The target was a nucleotidyl transferase AbiEii/AbiGii toxin family protein from an unclassified Rhizobium.

Target sequence: MDGQDMAGPGGLSGGWQDLFLKANDILGRAGFQDRWSFGGGTALMLQIGHRESHDIDVFLPDPQLLAYLDPGKGNIGLVQGLAAYHGDGVRFLKLSFGAAGEIDFIACPDLTSTPNRKLEVLGLSTRVETIGEILAKKVYFRGASLLPRDMFDIAAAWRADRRQVLLALRSFPDEVRRAERAVLSASPEFLHGVFADLAVKPAFEDMRPAAVDLCLEALRAAAQ

Starting minibinder sequence: MLEKLTSEEEEDILWVIAFFNDVNPKKSKKAYKSLTPEKKEVIERFGKRLGFTIDEIFSDENYEKFFEELVELYIEEGGNSEDLSFILAFK

Modelled complex:
Amino acid sequence: MDGQDMAGPGGLSGGWQDLFLKANDILGRAGFQDRWSFGGGTALMLQIGHRESHDIDVFLPDPQLLAYLDPGKGNIGLVQGLAAYHGDGVRFLKLSFGAAGEIDFIACPDLTSTPNRKLEVLGLSTRVETIGEILAKKVYFRGASLLPRDMFDIAAAWRADRRQVLLALRSFPDEVRRAERAVLSASPEFLHGVFADLAVKPAFEDMRPAAVDLCLEALRAAAQ
Amino acid sequence: MLEKLTSEEEEDILWVIAFFNDVNPKKSKKAYKSLTPEKKEVIERFGKRLGFTIDEIFSDENYEKFFEELVELYIEEGGNSEDLSFILAFK
């Protein structure tokens, strides 16, 4: 997929590639070669190519796996470049690498019938969450707290693969309705300010003014 | 002992946590000013509850402290840990 080479040109973002390789190494040291999936905004970026994303979100099927990834428990050894880490011991573990970005490990079951597929990411066979699964997680878990960045992601995905978005979101009508309320209640000035700050790829610049309308179209279609 | 959050309060505080987690700290005061009066009032209400004025919340000294105390309030008052985790750890 041509989008897999869409690393940000500036070294200040830390490059999602280095973080991904680091996440893969950490998971390998913990013995989890095939018990995780790559999701979130960066996995979405690689499939749509709509905006820059740098952090790595890793999903785990079992919350007990988080303990083996905790840098303070000694199971994975030294993590080079680690500036801080934080987790709740049961749902997530966030590793912070300062300006280089973050790796998030999240215990979460699959939400859709087609949650991931094997793709090559930097030459590594990886379970990458589908567009539908990524959006389902954003809507299901955030609902009324849907972020402006998520609104842009839904709009871009709706344009790129309307059917996948619809099929994924229609299973969660209550959460979709909460997400719709979040969009409708946000001030246009606030949303425009956030969208102006997104590092949108050139082919998607026209999405900045269209994102709210497309996001609402998607959410309303899924709520039917 | 504080009263547990109502469902409405729980949704409001989670939204505030999401705002502070997602918005660029250097542009946060401008982002706040662009909010609807209703959303400004929500932030102001939790600021008052935790002992911060709006100016204090958006100061370099207190910005991170306010965010941390807000997350602690959510947890201590029985907020849904799954919802919180997807605000804090999912980009």

All structures and binding effects described here were computed, not measured, and would need confirming by experiment.

In trial 1, after the replacements Phe19Tyr and Asp22Asn, the binder was predicted to bind about as before. Tyr19 lay against target Phe190 as the phenylalanine had. Asn22 stayed against target Leu147 and exchanged a salt bridge with target Arg149 for a hydrogen bond, suggesting that a neutral polar partner could serve there. The starting design remained the parent.

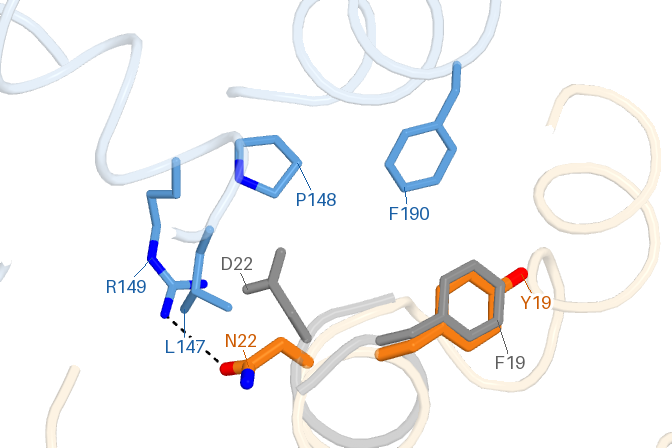
Binder Asp22Asn and Phe19Tyr (old side chains gray, new orange) with target Leu147, Pro148, Arg149 and Phe190 (blue). In every panel, a dashed line is a polar contact in that particular model; the text counts only contacts that most of the models share.

In trial 2, Glu82Asp and Phe86Lys were expected to lower affinity sharply. Asp82 kept the salt bridge to target Arg91 but no longer packed against it. Phe86 had nestled among target Ile106, Cys108 and Phe141, whereas Lys86 met Tyr140 and Phe141 and lost the backbone hydrogen bond to target Arg142. A charged side chain probably suited this hydrophobic patch poorly, although neither replacement was tested alone.

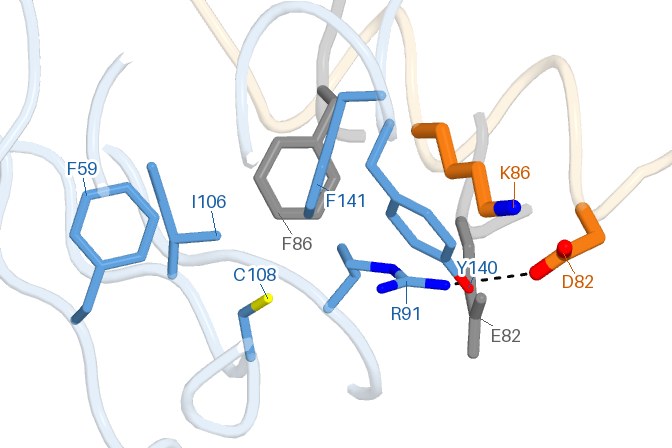
Binder Phe86Lys and Glu82Asp with target Arg91, Ile106, Cys108, Tyr140 and Phe141.

When Glu11Phe and Ser85Lys were introduced in trial 3, predicted binding was greatly weakened. In the parent, Glu11 rested on target Ala144, and Ser85 on target Arg91 and Phe92. The variant could not be placed reliably, so repulsion between Lys85 and target Arg91 was only a possible explanation.

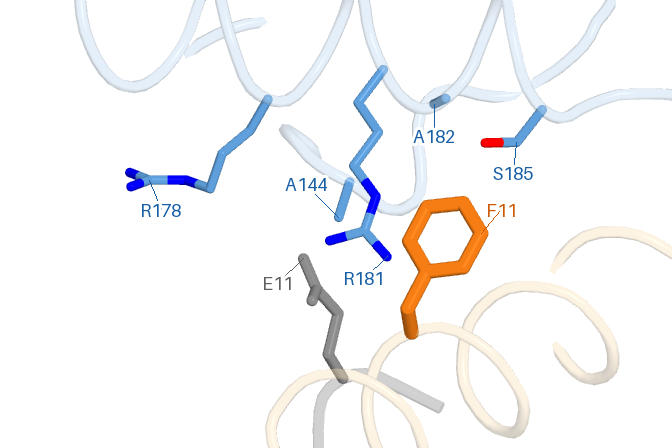
Binder Glu11Phe with target Ala144, Arg178 and Arg181.

In trial 4, the computed affinity of the Asp22Asn and Ala31Met variant decreased markedly. Asn22 again hydrogen-bonded to target Arg149, Met31 added target Gly193 to the alanine's contact with Phe190, and binder Lys91 stopped packing against target Asp55. Because Asn22 had been tolerated in trial 1, suspicion fell on Met31, but the contacts did not explain so large a loss.

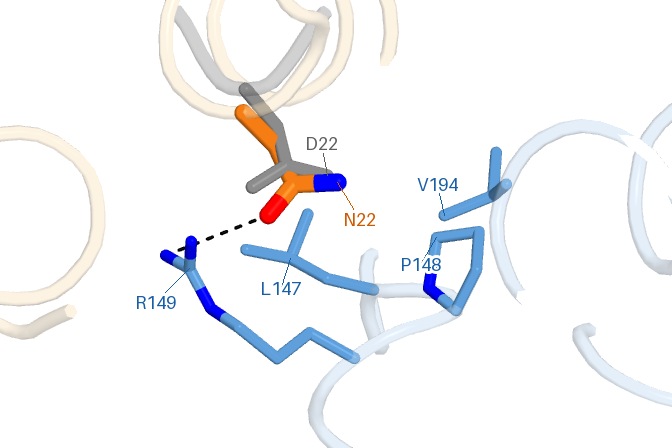
Binder Asp22Asn with target Leu147, Pro148, Arg149 and Val194.

Carrying Phe19Ala and Ser85Asn, the modelled complex of trial 5 appeared far less stable than the parent's. No dependable binding arrangement emerged. Alanine removed the ring that had met target Phe190, plausibly costing hydrophobic contact, but the asparagine might also have disturbed the serine's site beside target Arg91 and Phe92.

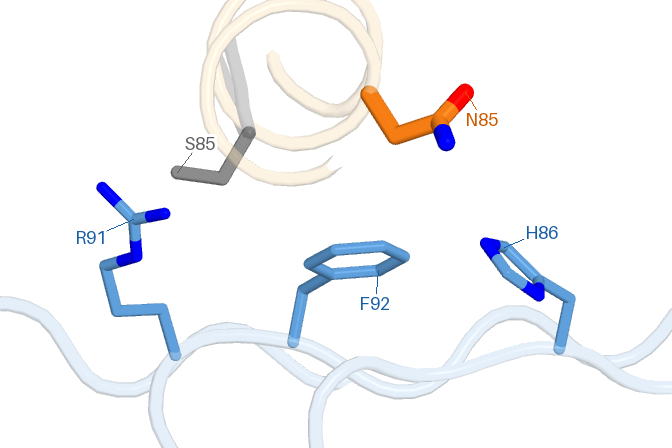
Binder Ser85Asn with target His86, Arg91 and Phe92.

Trial 6, Glu11Lys with Ala89Val, gave what was predicted to be a worse binder. Val89 retained target Phe92 and Asp104 and also reached Lys94 and Ile106. However, Lys11 lost the glutamate's contact with target Ala144 without finding a stable alternative, and binder Glu82 lost its salt bridge to target Arg91. These losses may have outweighed the added packing.

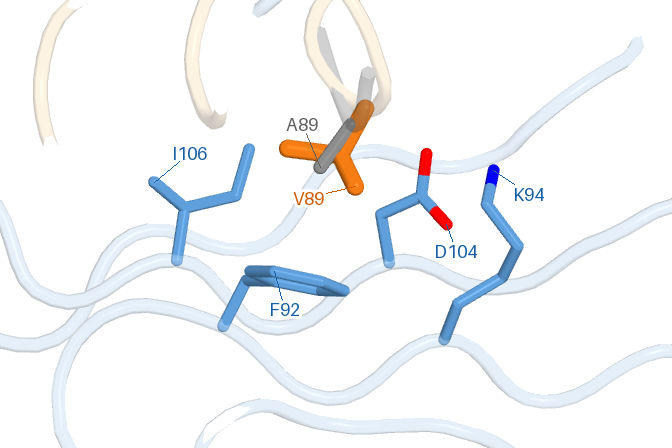
Binder Ala89Val with target Phe92, Lys94, Asp104 and Ile106.

After Ser34Ala and Leu35Lys in trial 7, the binder was predicted to bind much more loosely. Both original residues had leaned on target Phe190, with Ser34 also contacting target Glu189 and, through its backbone, Ser187. The variant's position was uncertain, but exchanging leucine for a charged residue may have spoiled the hydrophobic cover over Phe190.

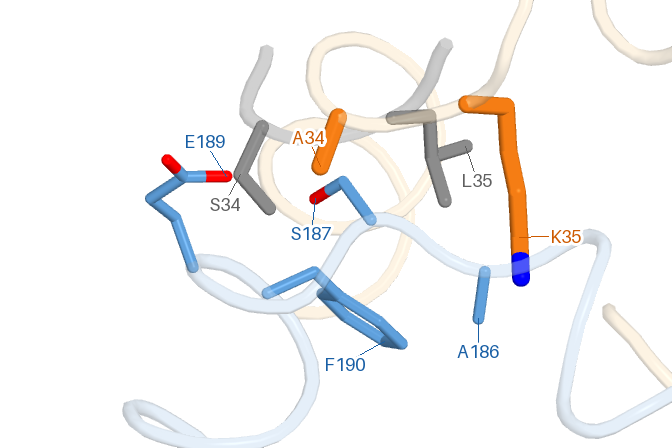
Binder Ser34Ala and Leu35Lys with target Ser187, Glu189 and Phe190.

In trial 8, Ser34Leu and Lys91Glu were expected to reduce affinity substantially. Leu34 preserved the serine's contacts. Glu91 kept its backbone hydrogen bonds and gained a salt bridge to target Arg149, but forfeited the lysine's bridges to target Asp55 and Glu102 and brought a like charge close to Asp55. Reversing the charge at this acidic site was the likelier cause.

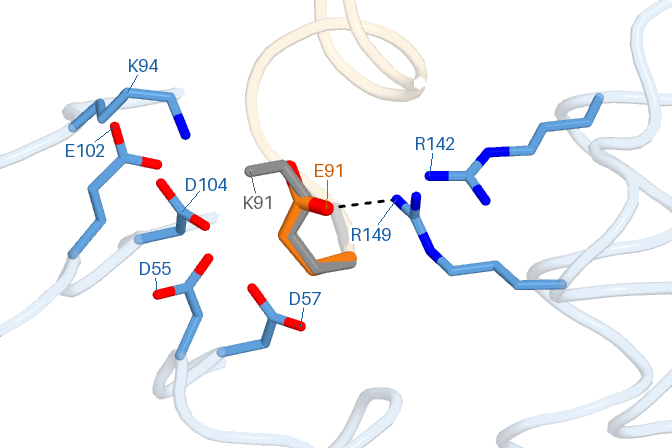
Binder Lys91Glu with target Asp55, Asp57, Glu102, Asp104 and Arg149.

When Ala89His and Phe90Tyr were introduced in trial 9, predicted binding improved. Like the alanine, His89 contacted target Phe92, but it also reached Lys94 and hydrogen-bonded to Asp104. Tyr90 occupied the phenylalanine's pocket among target Gly40, Phe59, Ile106, Lys137 and Lys138, adding contact with Asp57 and a hydrogen bond to the Ile134 backbone. Each replacement thus added a polar interaction while largely preserving packing, and either could have contributed. This variant became the parent.

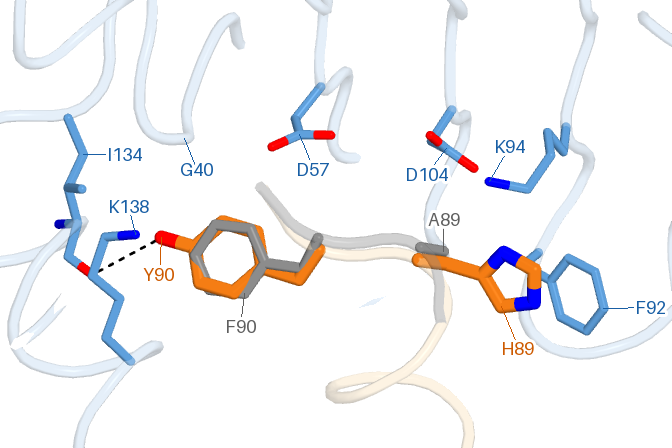
Binder Phe90Tyr and Ala89His with target Asp57, Phe92, Lys94, Asp104 and Ile134.

In trial 10, the computed affinity of the Lys39Met and Glu82Asp variant decreased. Lys39 had only grazed target Ser185, and Met39 made no lasting contact. Asp82 formed a salt bridge with target Arg91 but gave up the glutamate's packing against Arg91 and Phe141, suggesting that reach mattered more than charge there.

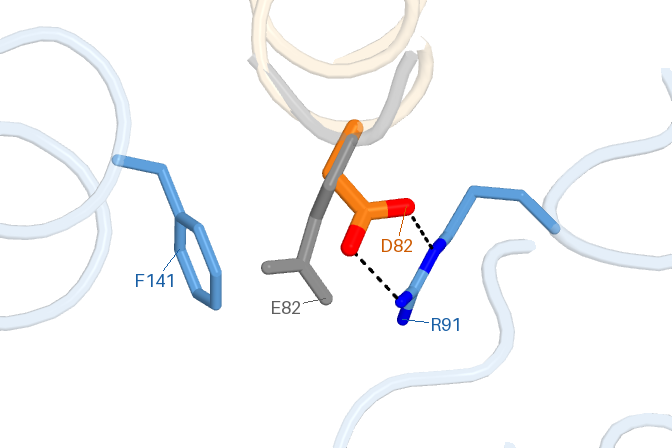
Binder Glu82Asp with target Arg91 and Phe141.

With Lys39Leu and Phe86Ala, the modelled complex of trial 11 appeared much less stable than the parent's, and its geometry was unreliable. Lys39 had been peripheral, whereas Phe86 had engaged target Phe59, Ile106, Cys108 and Phe141. Leaving that hydrophobic patch unfilled was the more plausible explanation.

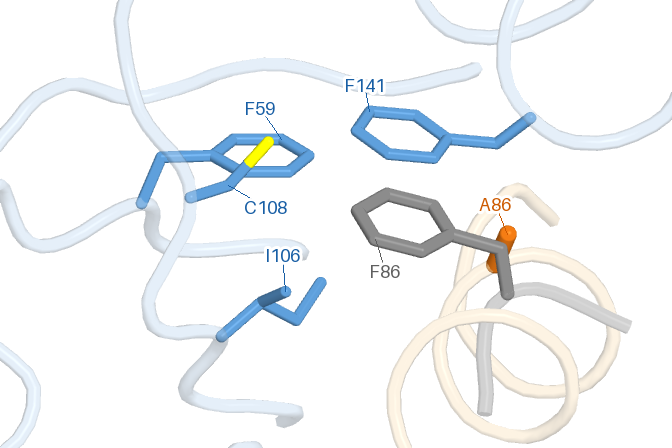
Binder Phe86Ala with target Phe59, Ile106, Cys108 and Phe141.

Trial 12 combined Leu14Ile and Lys91Gln, and the prediction was a far worse binder. Binder residue 14 merely brushed target Ser145 in either form. Gln91 kept backbone hydrogen bonds to target Asp57 and Lys138 but lost the one to Gly41, along with the salt bridges to Asp55 and Glu102. Together with trial 8, this suggested that the site favored a positive charge, for which a neutral amide could not substitute.

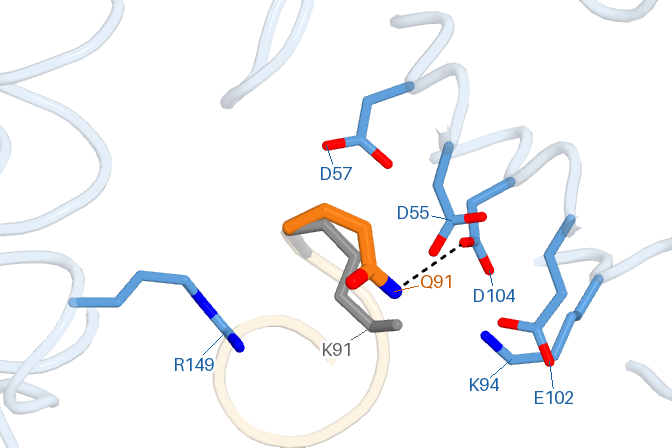
Binder Lys91Gln with target Asp55, Asp57, Glu102 and Asp104.

After Ser81Pro and Leu88Lys in trial 13, the binder was predicted to bind far more weakly. Ser81 and Leu88 had made only marginal contact with target Arg91 and Lys94, respectively, and the variant had no trustworthy placement. Proline might have distorted the binder's C-terminal helix, or the new lysine might have been repelled by target Lys94.

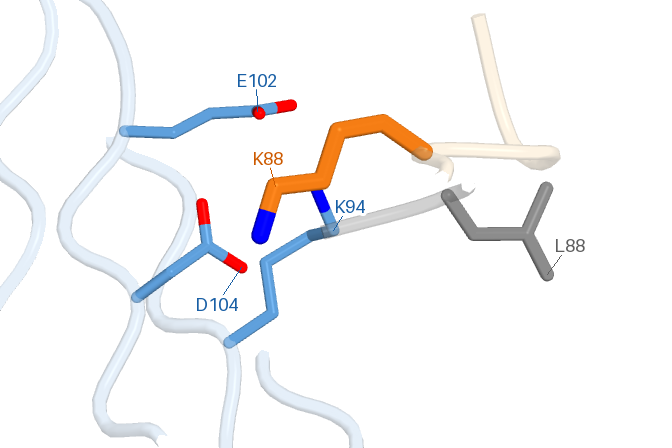
Binder Leu88Lys, superimposed on the parent's pose, with target Lys94, Glu102 and Asp104.

In trial 14, Asp83Lys and Ser85Ala were expected to raise affinity. Both positions remained at the fringe of the interface, 83 near target Phe141 and 85 near target Arg91 and Phe92. Elsewhere, binder Glu11 gained a salt bridge to target Arg178 and binder Phe86 reached target Lys137, while binder Ile87 lost contact with target Arg142. The local contacts explained little, though alanine's preference for helices may have steadied this segment. Both replacements were carried forward into the new parent.

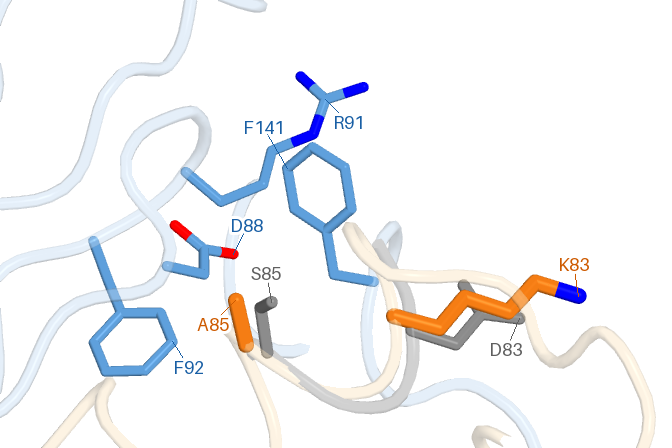
Binder Ser85Ala and Asp83Lys with target Asp88, Arg91, Phe92 and Phe141.

When Glu82Leu and Phe86Met were introduced in trial 15, predicted binding was essentially unchanged. Leu82 lost the salt bridge to target Arg91 but still packed against Arg91 and Phe141, and added Cys108. Met86 reproduced the phenylalanine's contacts, suggesting that a long hydrophobic side chain could stand in for the ring. The parent was retained.

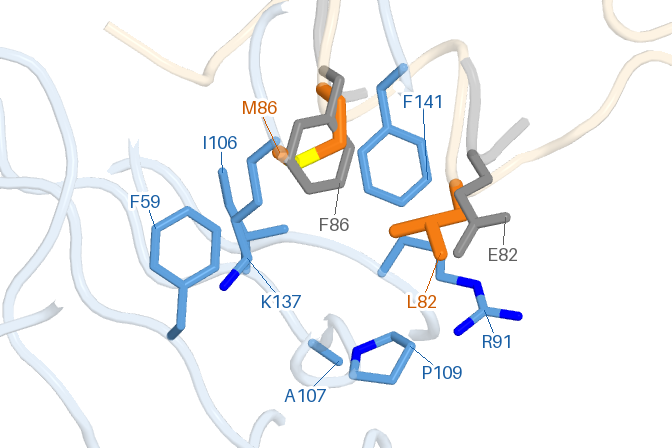
Binder Phe86Met and Glu82Leu with target Phe59, Arg91, Ile106, Lys137 and Phe141.

In trial 16, the computed affinity of the Ala85Ser and Phe86Val variant fell. The restored Ser85 hydrogen-bonded to the backbone of target Arg91. Val86 kept target Phe141 and Arg142 but lost Phe59, Ile106, Cys108 and Lys137. Binder Tyr90 gained hydrogen bonds, while binder Lys91 lost its salt bridge to target Asp55. Valine was probably too short for the patch, although giving up Ala85 may also have mattered.

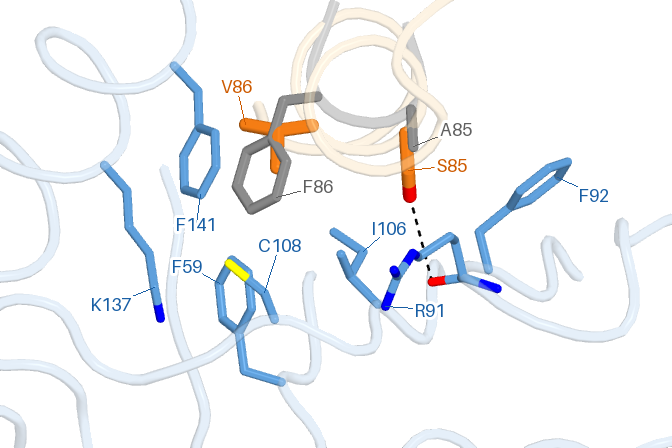
Binder Phe86Val and Ala85Ser with target Phe59, Arg91, Ile106, Cys108 and Phe141.

Carrying Ala31Lys and Ala85Val, the modelled complex of trial 17 appeared about as stable as the parent's. Lys31 kept target Phe190 and added Val194, and Val85 met target Arg91 and Phe92 more fully than alanine had. These gains may have been offset as binder Asp22 left target Leu147 and binder Lys27 lost its salt bridge to target Asp197. Neither replacement was kept.

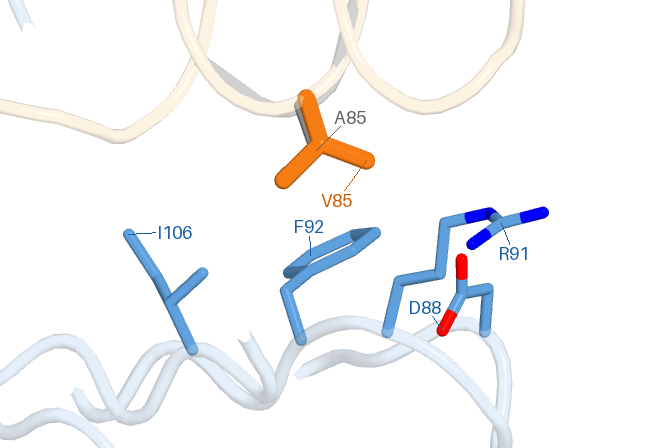
Binder Ala85Val with target Asp88, Arg91, Phe92 and Ile106.

The best design overall came from trial 14. It carried Asp83Lys, Ser85Ala, Ala89His and Phe90Tyr, had a confidently modelled interface, and was predicted to bind far better than the starting design.

Final sequence: MLEKLTSEEEEDILWVIAFFNDVNPKKSKKAYKSLTPEKKEVIERFGKRLGFTIDEIFSDENYEKFFEELVELYIEEGGNSEKLAFILHYK

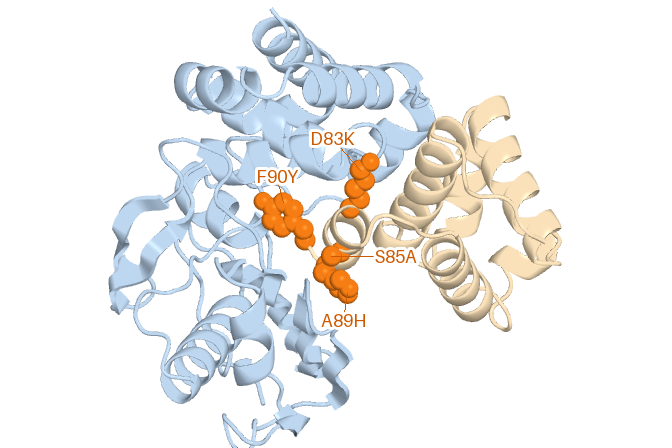
The whole final complex, with the target pale blue, the binder pale orange and side chains that differ from the start as orange spheres.

The predictions favored a binder anchored by its C-terminal residues. Position 86 called for a large hydrophobic side chain, phenylalanine or methionine, against target Phe59, Ile106, Cys108 and Phe141; variants with lysine, alanine or valine there fared worse. His89 and Tyr90, favored as a pair, combined ring packing with hydrogen-bonding groups. Position 91 favored lysine facing target Asp55, Glu102 and Asp104, over either glutamate or glutamine. Nearby, position 82 accepted glutamate or leucine, and position 85 accepted alanine or valine alongside Lys83.

A second patch rested on target Phe190, surrounded by binder Phe19, Ala31, Ser34 and Leu35, where the predictions supported keeping an aromatic ring at 19 and a hydrophobic residue at 35. Salt bridges completed the interface, from binder Glu11 to target Arg178 and Arg181, binder Asp22 to target Arg149, and binder Lys27 to target Asp197. The predictions also argued against replacing binder Glu11, shortening 82 to aspartate, and introducing proline at 81 or lysine at 85 or 88. Because every trial changed two residues, these single-position preferences remained inferences.